A shallow protein surface offers no deep pocket to fill, so a binder has to cover exposed hydrophobic side chains while satisfying the polar groups scattered among them. That was the problem posed by this patch of strands and loops on an FHA domain-containing protein from Cyanophyceae, and the binder was a nanobody. All structures and binding outcomes here were computed, and none was measured.

Target: MSQPTQPDSVTQLQAHQPRLVHVRTGTVVQIPRHQNVLLMGKPNDHLPPDINVAVFPDADVVSRIHARLVVQDAQLAIEDMGSTNGTYVNGQRLRPGERCSLQVGDWIALGKEDKVTFLLQQE

Starting nanobody: QVQLVESGGGLVRTGGSLRLSCAASGSIDRLSLIKWYRQAPGLQREWIATIVHKRLKTYASSVEGRFTGSRENEETVYLYLNNLEPEDTAVYYCEVLDTSTGQSYWGQGTQVTVSS

Predicted structure:
């Protein structure tokens, strides 16, 4: 009784996952491979963040509901969620409603440009 | 295995300038974080700057506007210290944090002494 054959060649499967690195501290924030949308912000009673930035220095410039990452396989994008101080990609403030595609080496600032900043890396 | 050597420290008068360098024994990945710290006698080590590249740098408020970091190439990073004051007297350290591996490499430090 034979089962369906497994593939004859198996190369090392290494999924390149995107991740964010907090620039000041070097703290790595993993981006789950199977989660399509991640909220970035600070704890609140209504819509808790998937990425809690309150743990980083200078987080007072960040809104409780600040931004969201849209994650689809190897493609990332970011949108501002109506934050008080804005969301910046590579030093440029996102416009209302703008969804900005991200590439490895891009950096994202929440609020003031150089206070809470993440560098996009790939494992 | 990357080894780091800081240099460029010395004795300088108040208001003077120095250029510190952090030289690596091998190539530093372009997205690694190069962090500068200092430790004055009797005090805890203080983070003062993180340099990734020319457009992505951040500084502690105590040095912002006076210190500037630059990444010269894949092996050397500079820290320009301007308008030095006696409270800047410390041993200055660089750290390279390769966040892909989680490895952190440190130099032995370079002494900066600012006289009145």
């Amino acid at each position: 009784m034979s089962q369906p054959t497994q593939p004859d060649s198996v190369t090392q499967l290494q999924a390149h996952q995107p991740r964010l690195v907090h620039v000041r501290t070097g703290t790595v924030v993993q981006i789950p491979r199977h989660q399509n949308v991640l909220l970035m912000g600070k704890p609140n009673d209504h819509l808790p963040p998937d990425i809690n930035v309150a743990v980083f220095p200078d987080a007072d410039v960040v809104s409780r509901i600040h931004a969201r990452l849209v994650v689809q396989d190897a493609q990332l994008a970011i949108e501002d969620m109506g934050s008080t101080n804005g969301t910046y990609v590579n030093g440029q403030r996102l416009r209302p409603g703008e969804r900005c595609s991200l590439q490895v080496g891009d950096w994202i600032a929440l609020g003031k440009e150089d206070k809470v900043t993440f560098l996009l890396q790939q494992e | 295995q990357v080894q780091l050597v800081e240099s460029g420290g010395g004795l300088v008068r108040t208001g003077g300038s120095l250029r510190l360098s952090c030289a690596a024994s091998g190539s530093i990945d372009r997205l690694s974080l190069i962090k500068w710290y200092r430790q004055a006698p009797g005090l805890q080590r203080e983070w003062i700057a993180t340099i990734v590249h020319k457009r992505l740098k951040t500084y502690a408020s105590s040095v912002e506007g006076r210190f500037t970091g630059s990444r010269e190439n894949e092996e050397t990073v500079y820290l320009y210290l301007n308008n030095l004051e006696p409270e800047d007297t410390a041993v200055y350290y660089c750290e390279v944090l390769d966040t892909s591996t989680g490895q952190s490499y440190w130099g032995q430090g370079t002494q900066v002494t600012v006289s009145s």

Numbering runs sequentially along each chain, without an antibody scheme. Each variant was built on and compared with the working design, meaning the best one up to that point.

The first variant was K35L+S100D. K35 in CDR1 had hydrogen-bonded to the backbone of target T25, while S100 in CDR3 only grazed target R19 and Q121. Binding-wise, the variant was predicted to be severely impaired. It could not be placed reliably on the target, so there were no new contacts to read, and neither edit could be blamed alone.

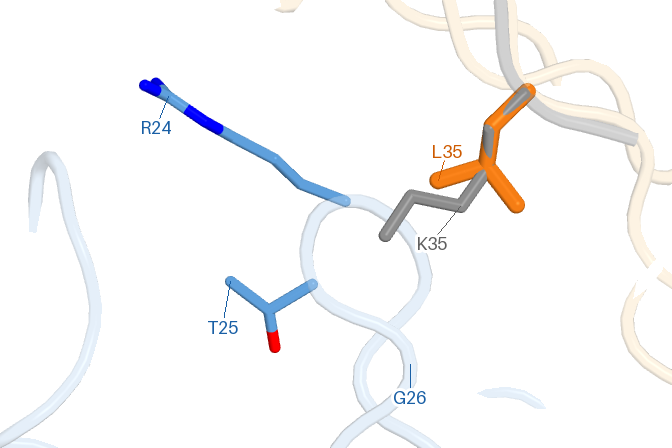
K35L laid onto the earlier design's pose near target R24, T25 and G26, with the old side chain gray, the new one orange and target residues blue. In every panel, a dashed line is a polar contact in that particular model; the description keeps to bonds found in a majority of the models.

T50H+V52I changed CDR2, where T50 had rested against target V23 and bonded to the R24 backbone, and V52 had brushed target V23 and L119. Bottom line on this pair: much poorer predicted binding. Again no trustworthy pose emerged. Both replacements were larger, so crowding was a plausible cause.

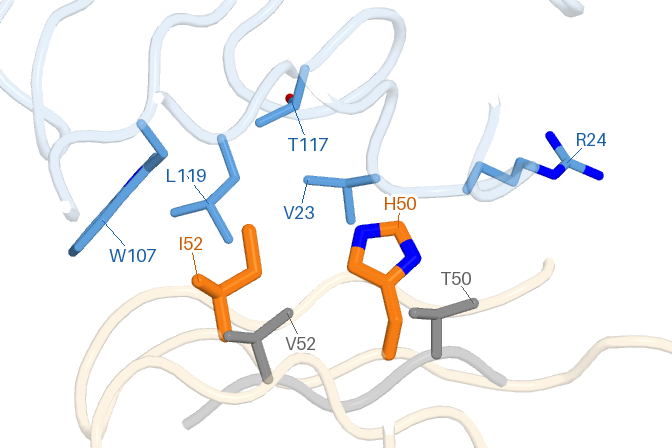
T50H+V52I near target V23, R24, W107 and L119.

R55Y replaced a CDR2 arginine that lay against target W107 and hydrogen-bonded to the backbone of target N90. This one was a drop, modelled to bind worse. Tyrosine kept the tryptophan contact but lost the backbone bond, which probably accounted for the cost.

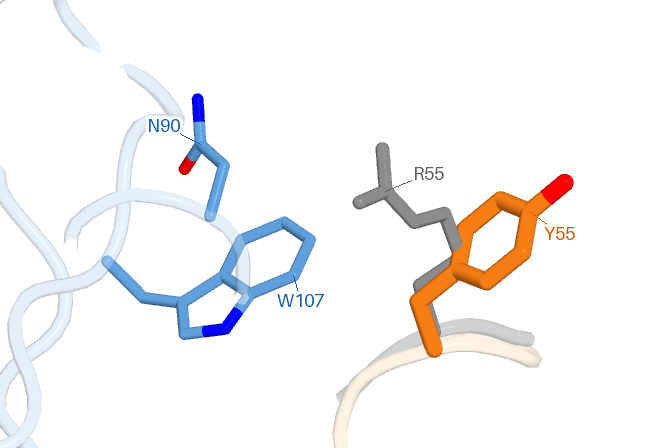
R55Y beside target N90 and W107.

In L31S+G102Q, the old CDR1 leucine had touched target G105 and L119 and made a backbone hydrogen bond to Q121, while G102 in CDR3 had no steady partner. Predicted recognition of the target improved, and this became the working design. S31 kept the backbone bond without the leucine's packing, and Q102 bonded to the backbone of target G26. That added bond may have helped, but the edits were never tested separately.

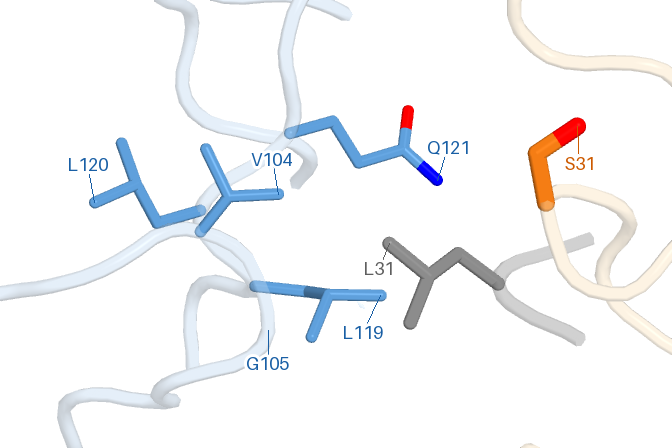
L31S near target G105, L119 and Q121.

S100Y replaced a serine that by now hydrogen-bonded to target R19. Binding-wise, the variant was predicted to be improved, and the edit was carried forward. Y100 lay across target R19, Q121 and E123 and bonded to the Q122 backbone. The ring likely gained by covering the aliphatic stems of those long polar side chains.

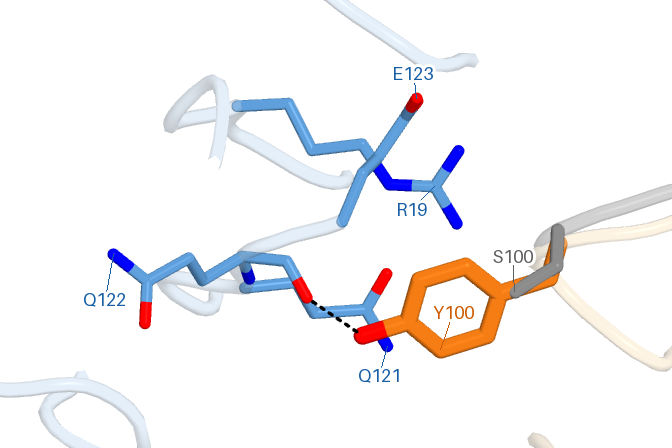
S100Y among target R19, Q121, Q122 and E123.

T58V altered a CDR2 threonine in only marginal contact with target V23, R24 and D114. Bottom line on T58V: better computed binding, so it joined the working design. V58 settled against target V23, as did binder L33, and binder T50 moved its hydrogen bond from the backbone of target R24 to that of V23. Trading a hydroxyl for a methyl seemingly tightened a small hydrophobic cluster without adding much bulk.

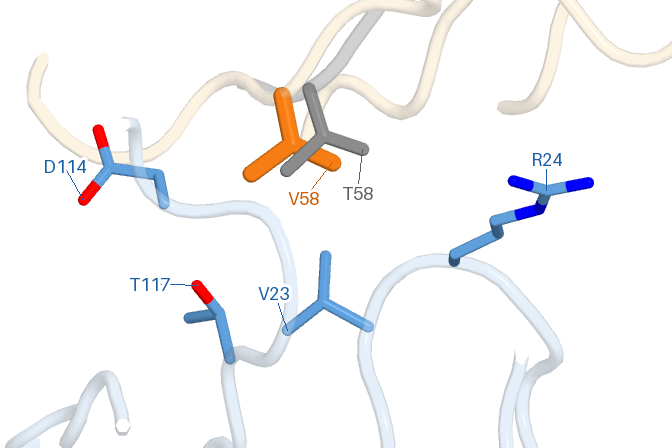
T58V near target V23, R24 and D114.

T99D changed a CDR3 threonine that touched target V21, hydrogen-bonded to Q121 and made a backbone bond to R19. It was a drop, expected to bind far worse. D99 retained only the backbone bond, and neighboring Y100 lost its hold on target R19, Q121 and Q122. A carboxylate was probably a poor match for the valine surface, even with an arginine nearby.

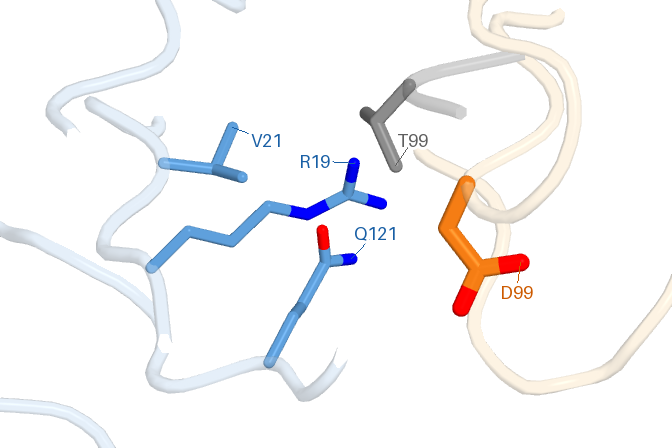
T99D beside target R19, V21 and Q121.

V58P put proline in place of the valine resting on target V23. Modelled recognition was poorer than in the working design. P58 touched target V23 and D114, and binder V52 and H53 gained contacts. However, binder R55 and L56 left target W107, and K35 lost its bond to target T25. Proline's constrained backbone may have shifted CDR2, giving up better contacts than it gained.

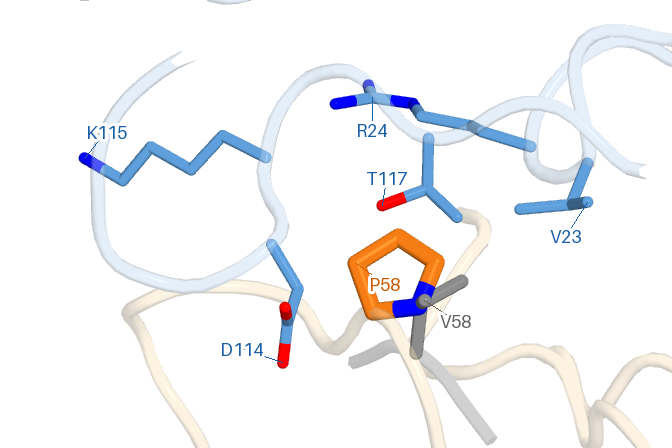
V58P near target V23, R24, D114 and K115.

R55M revisited the CDR2 arginine, whose only steady partner at this stage was target W107. Binding-wise, the prediction was essentially unchanged, and R55 stayed. Methionine lay against the same ring, suggesting that a flexible nonpolar chain was enough. Unlike the earlier tyrosine, it had no bond to target N90 to forfeit.

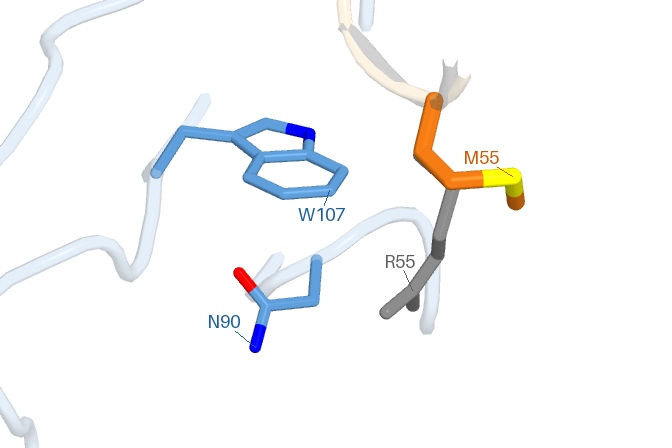
R55M beside target N90 and W107.

T99I+Y100K replaced both the threonine contacting target R19, V21 and Q121 and the tyrosine contacting target R19, Q121 and Q122. Bottom line on the pair: poorer predicted binding. I99 preserved the backbone bond and the V21 contact but had no hydroxyl for Q121, while K100 scarcely reached target R19. Either loss could have mattered, as could placing lysine beside arginine.

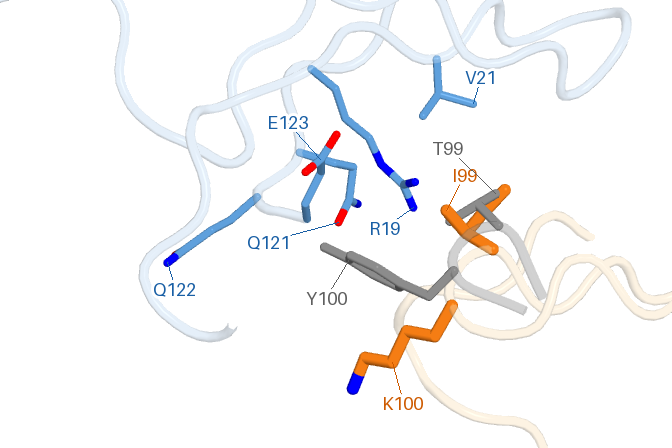
T99I+Y100K near target R19, V21, Q121 and Q122.

T99E put a longer acid where threonine had bridged target V21 and Q121. This was another drop, computed to bind far worse. Only the backbone bond to target R19 survived at that position. Binder K35 also lost its bond to target R24, and binder L97 came off target G26. As with aspartate, the charge seemed to unsettle contacts beyond its own site.

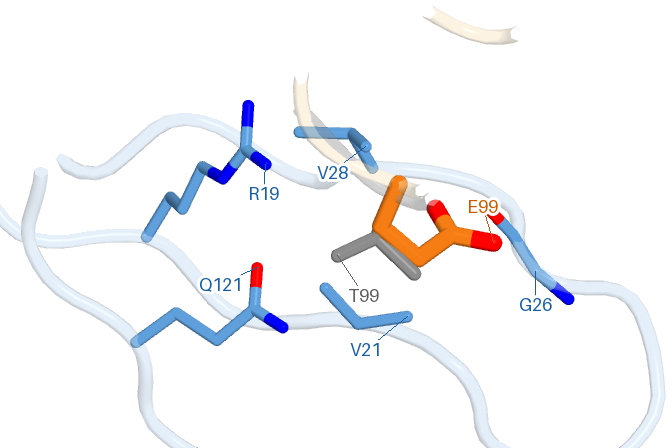
T99E near target R19, V21, G26 and Q121.

R55M+Y100F changed the arginine on target W107 and the tyrosine that covered target R19 and Q121 and bonded to Q122. Predicted recognition was about equal to that of the working design, which was retained. M55 still met W107, and F100 covered target R19, Q121 and E123 without the Q122 bond. The ring therefore appeared to matter more than its hydroxyl.

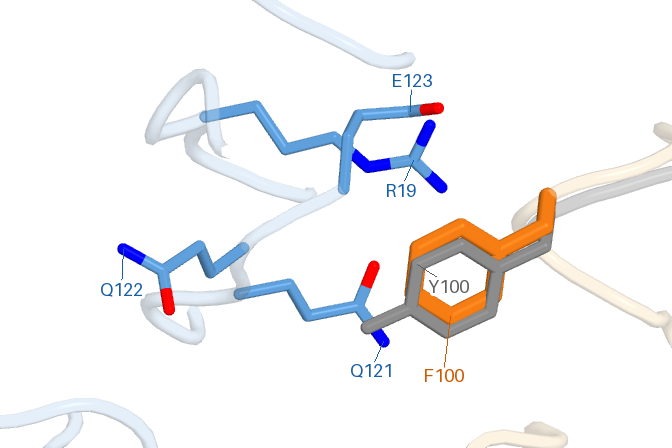
Y100F among target R19, Q121, Q122 and E123.

K35V shortened the lysine that now hydrogen-bonded to the backbone of target R24 and T25. Binding-wise, the variant was modelled as heavily impaired. V35 made no lasting target contact, presumably because it had neither the reach nor a donor group for those carbonyls. Losing the lysine could thus have sufficed to explain the K35L+S100D result too.

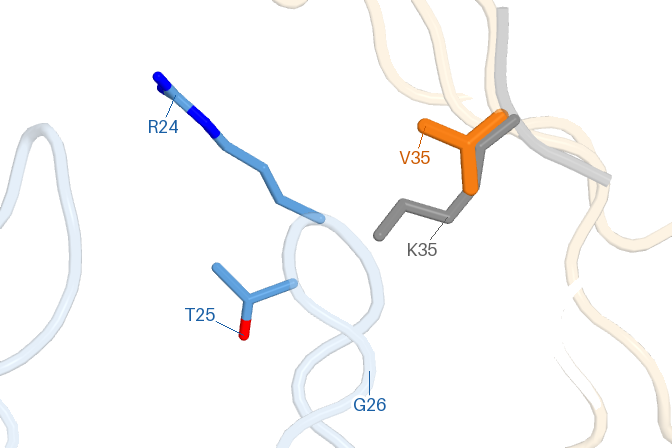
K35V near target R24, T25 and G26.

L33S+Y100S replaced the CDR1 leucine against target V23 and the tyrosine spanning target R19, Q121 and Q122. Bottom line on these serines: much poorer expected binding. S33 had no steady partner, and S100 only skimmed target R19. Binder L97 left target G26, T50 switched its bond back to target R24, and V58 picked up target D114. Lost packing at both edited sites was the likely cause, though their shares were unresolved.

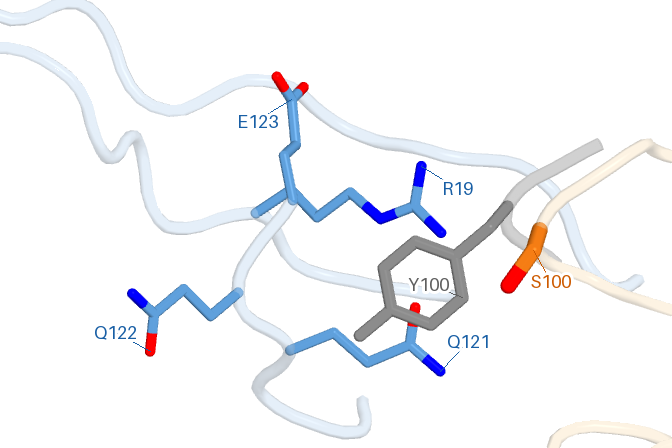
Y100S near target R19, Q121, Q122 and E123.

K35D reversed the charge of the lysine bonded to the target's R24 and T25 backbone. It was a drop, predicted to bind far worse. D35 hardly reached target R24, and binder T50 lost its bond to target V23. A carboxylate cannot donate hydrogen bonds to carbonyls, and the nearby arginine apparently offered no substitute.

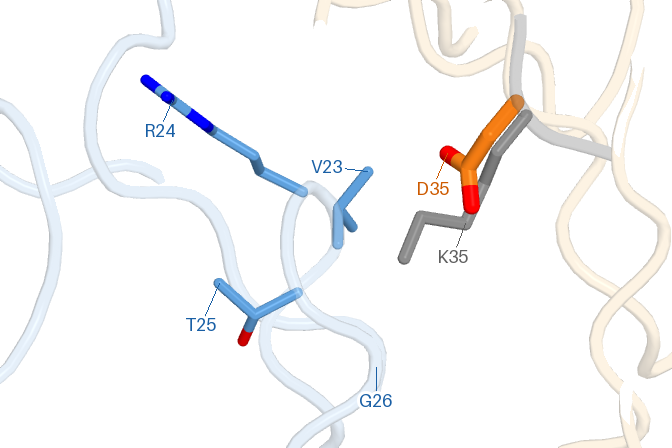
K35D near target V23, R24 and T25.

K35E placed glutamate where that lysine had held the same stretch of target backbone. Computed recognition was poorer than in the working design. E35 only grazed target V23 and R24, binder T50 lost its bond to V23, and binder V58 and L97 came off target V23 and G26, respectively. The missing donor again fitted, but the contacts did not explain why the penalty was milder than for aspartate or valine.

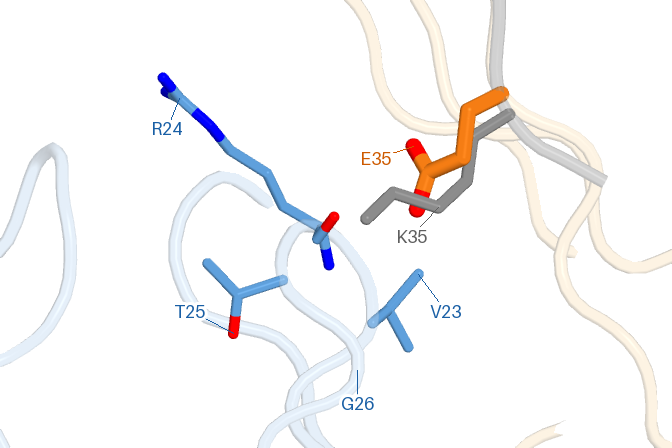
K35E near target V23, R24, T25 and G26.

The best design overall was L31S+T58V+S100Y+G102Q. It had a confidently modelled interface and was predicted to bind far better than the starting nanobody.

Final nanobody: QVQLVESGGGLVRTGGSLRLSCAASGSIDRSSLIKWYRQAPGLQREWIATIVHKRLKVYASSVEGRFTGSRENEETVYLYLNNLEPEDTAVYYCEVLDTYTQQSYWGQGTQVTVSS

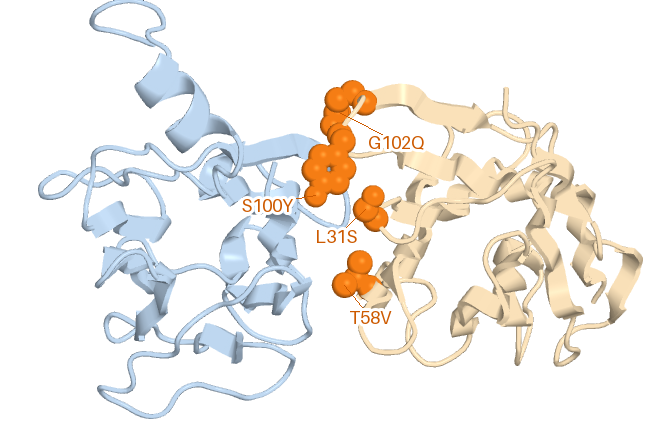
The whole final complex, with the target pale blue, the binder pale orange and the side chains that differ from the start as orange spheres.

Taken together, the predictions favored a long hydrogen-bond donor, lysine, at binder position 35 for the backbone of target R24 and T25. At 99 they favored threonine, which could serve both hydrophobic V21 and polar Q121 on the target, and at 100 an aromatic ring over target R19 and Q121. Target V23 was best surrounded by binder L33, T50 and V58. Target W107 was covered by binder H53, R55 and L56, with methionine an acceptable alternative at 55. Binder S31 and Q102 were supported only as a pair, and neither held a steady contact in the final model.

The predictions argued against acids at 35 or 99, an aliphatic side chain at 35, proline at 58 and tyrosine at 55. They also disfavored enlarging 50 and 52 together, or trimming both 33 and 100 to serine. Although the target displayed arginines at this site, no variant that added an acid near them was predicted to help.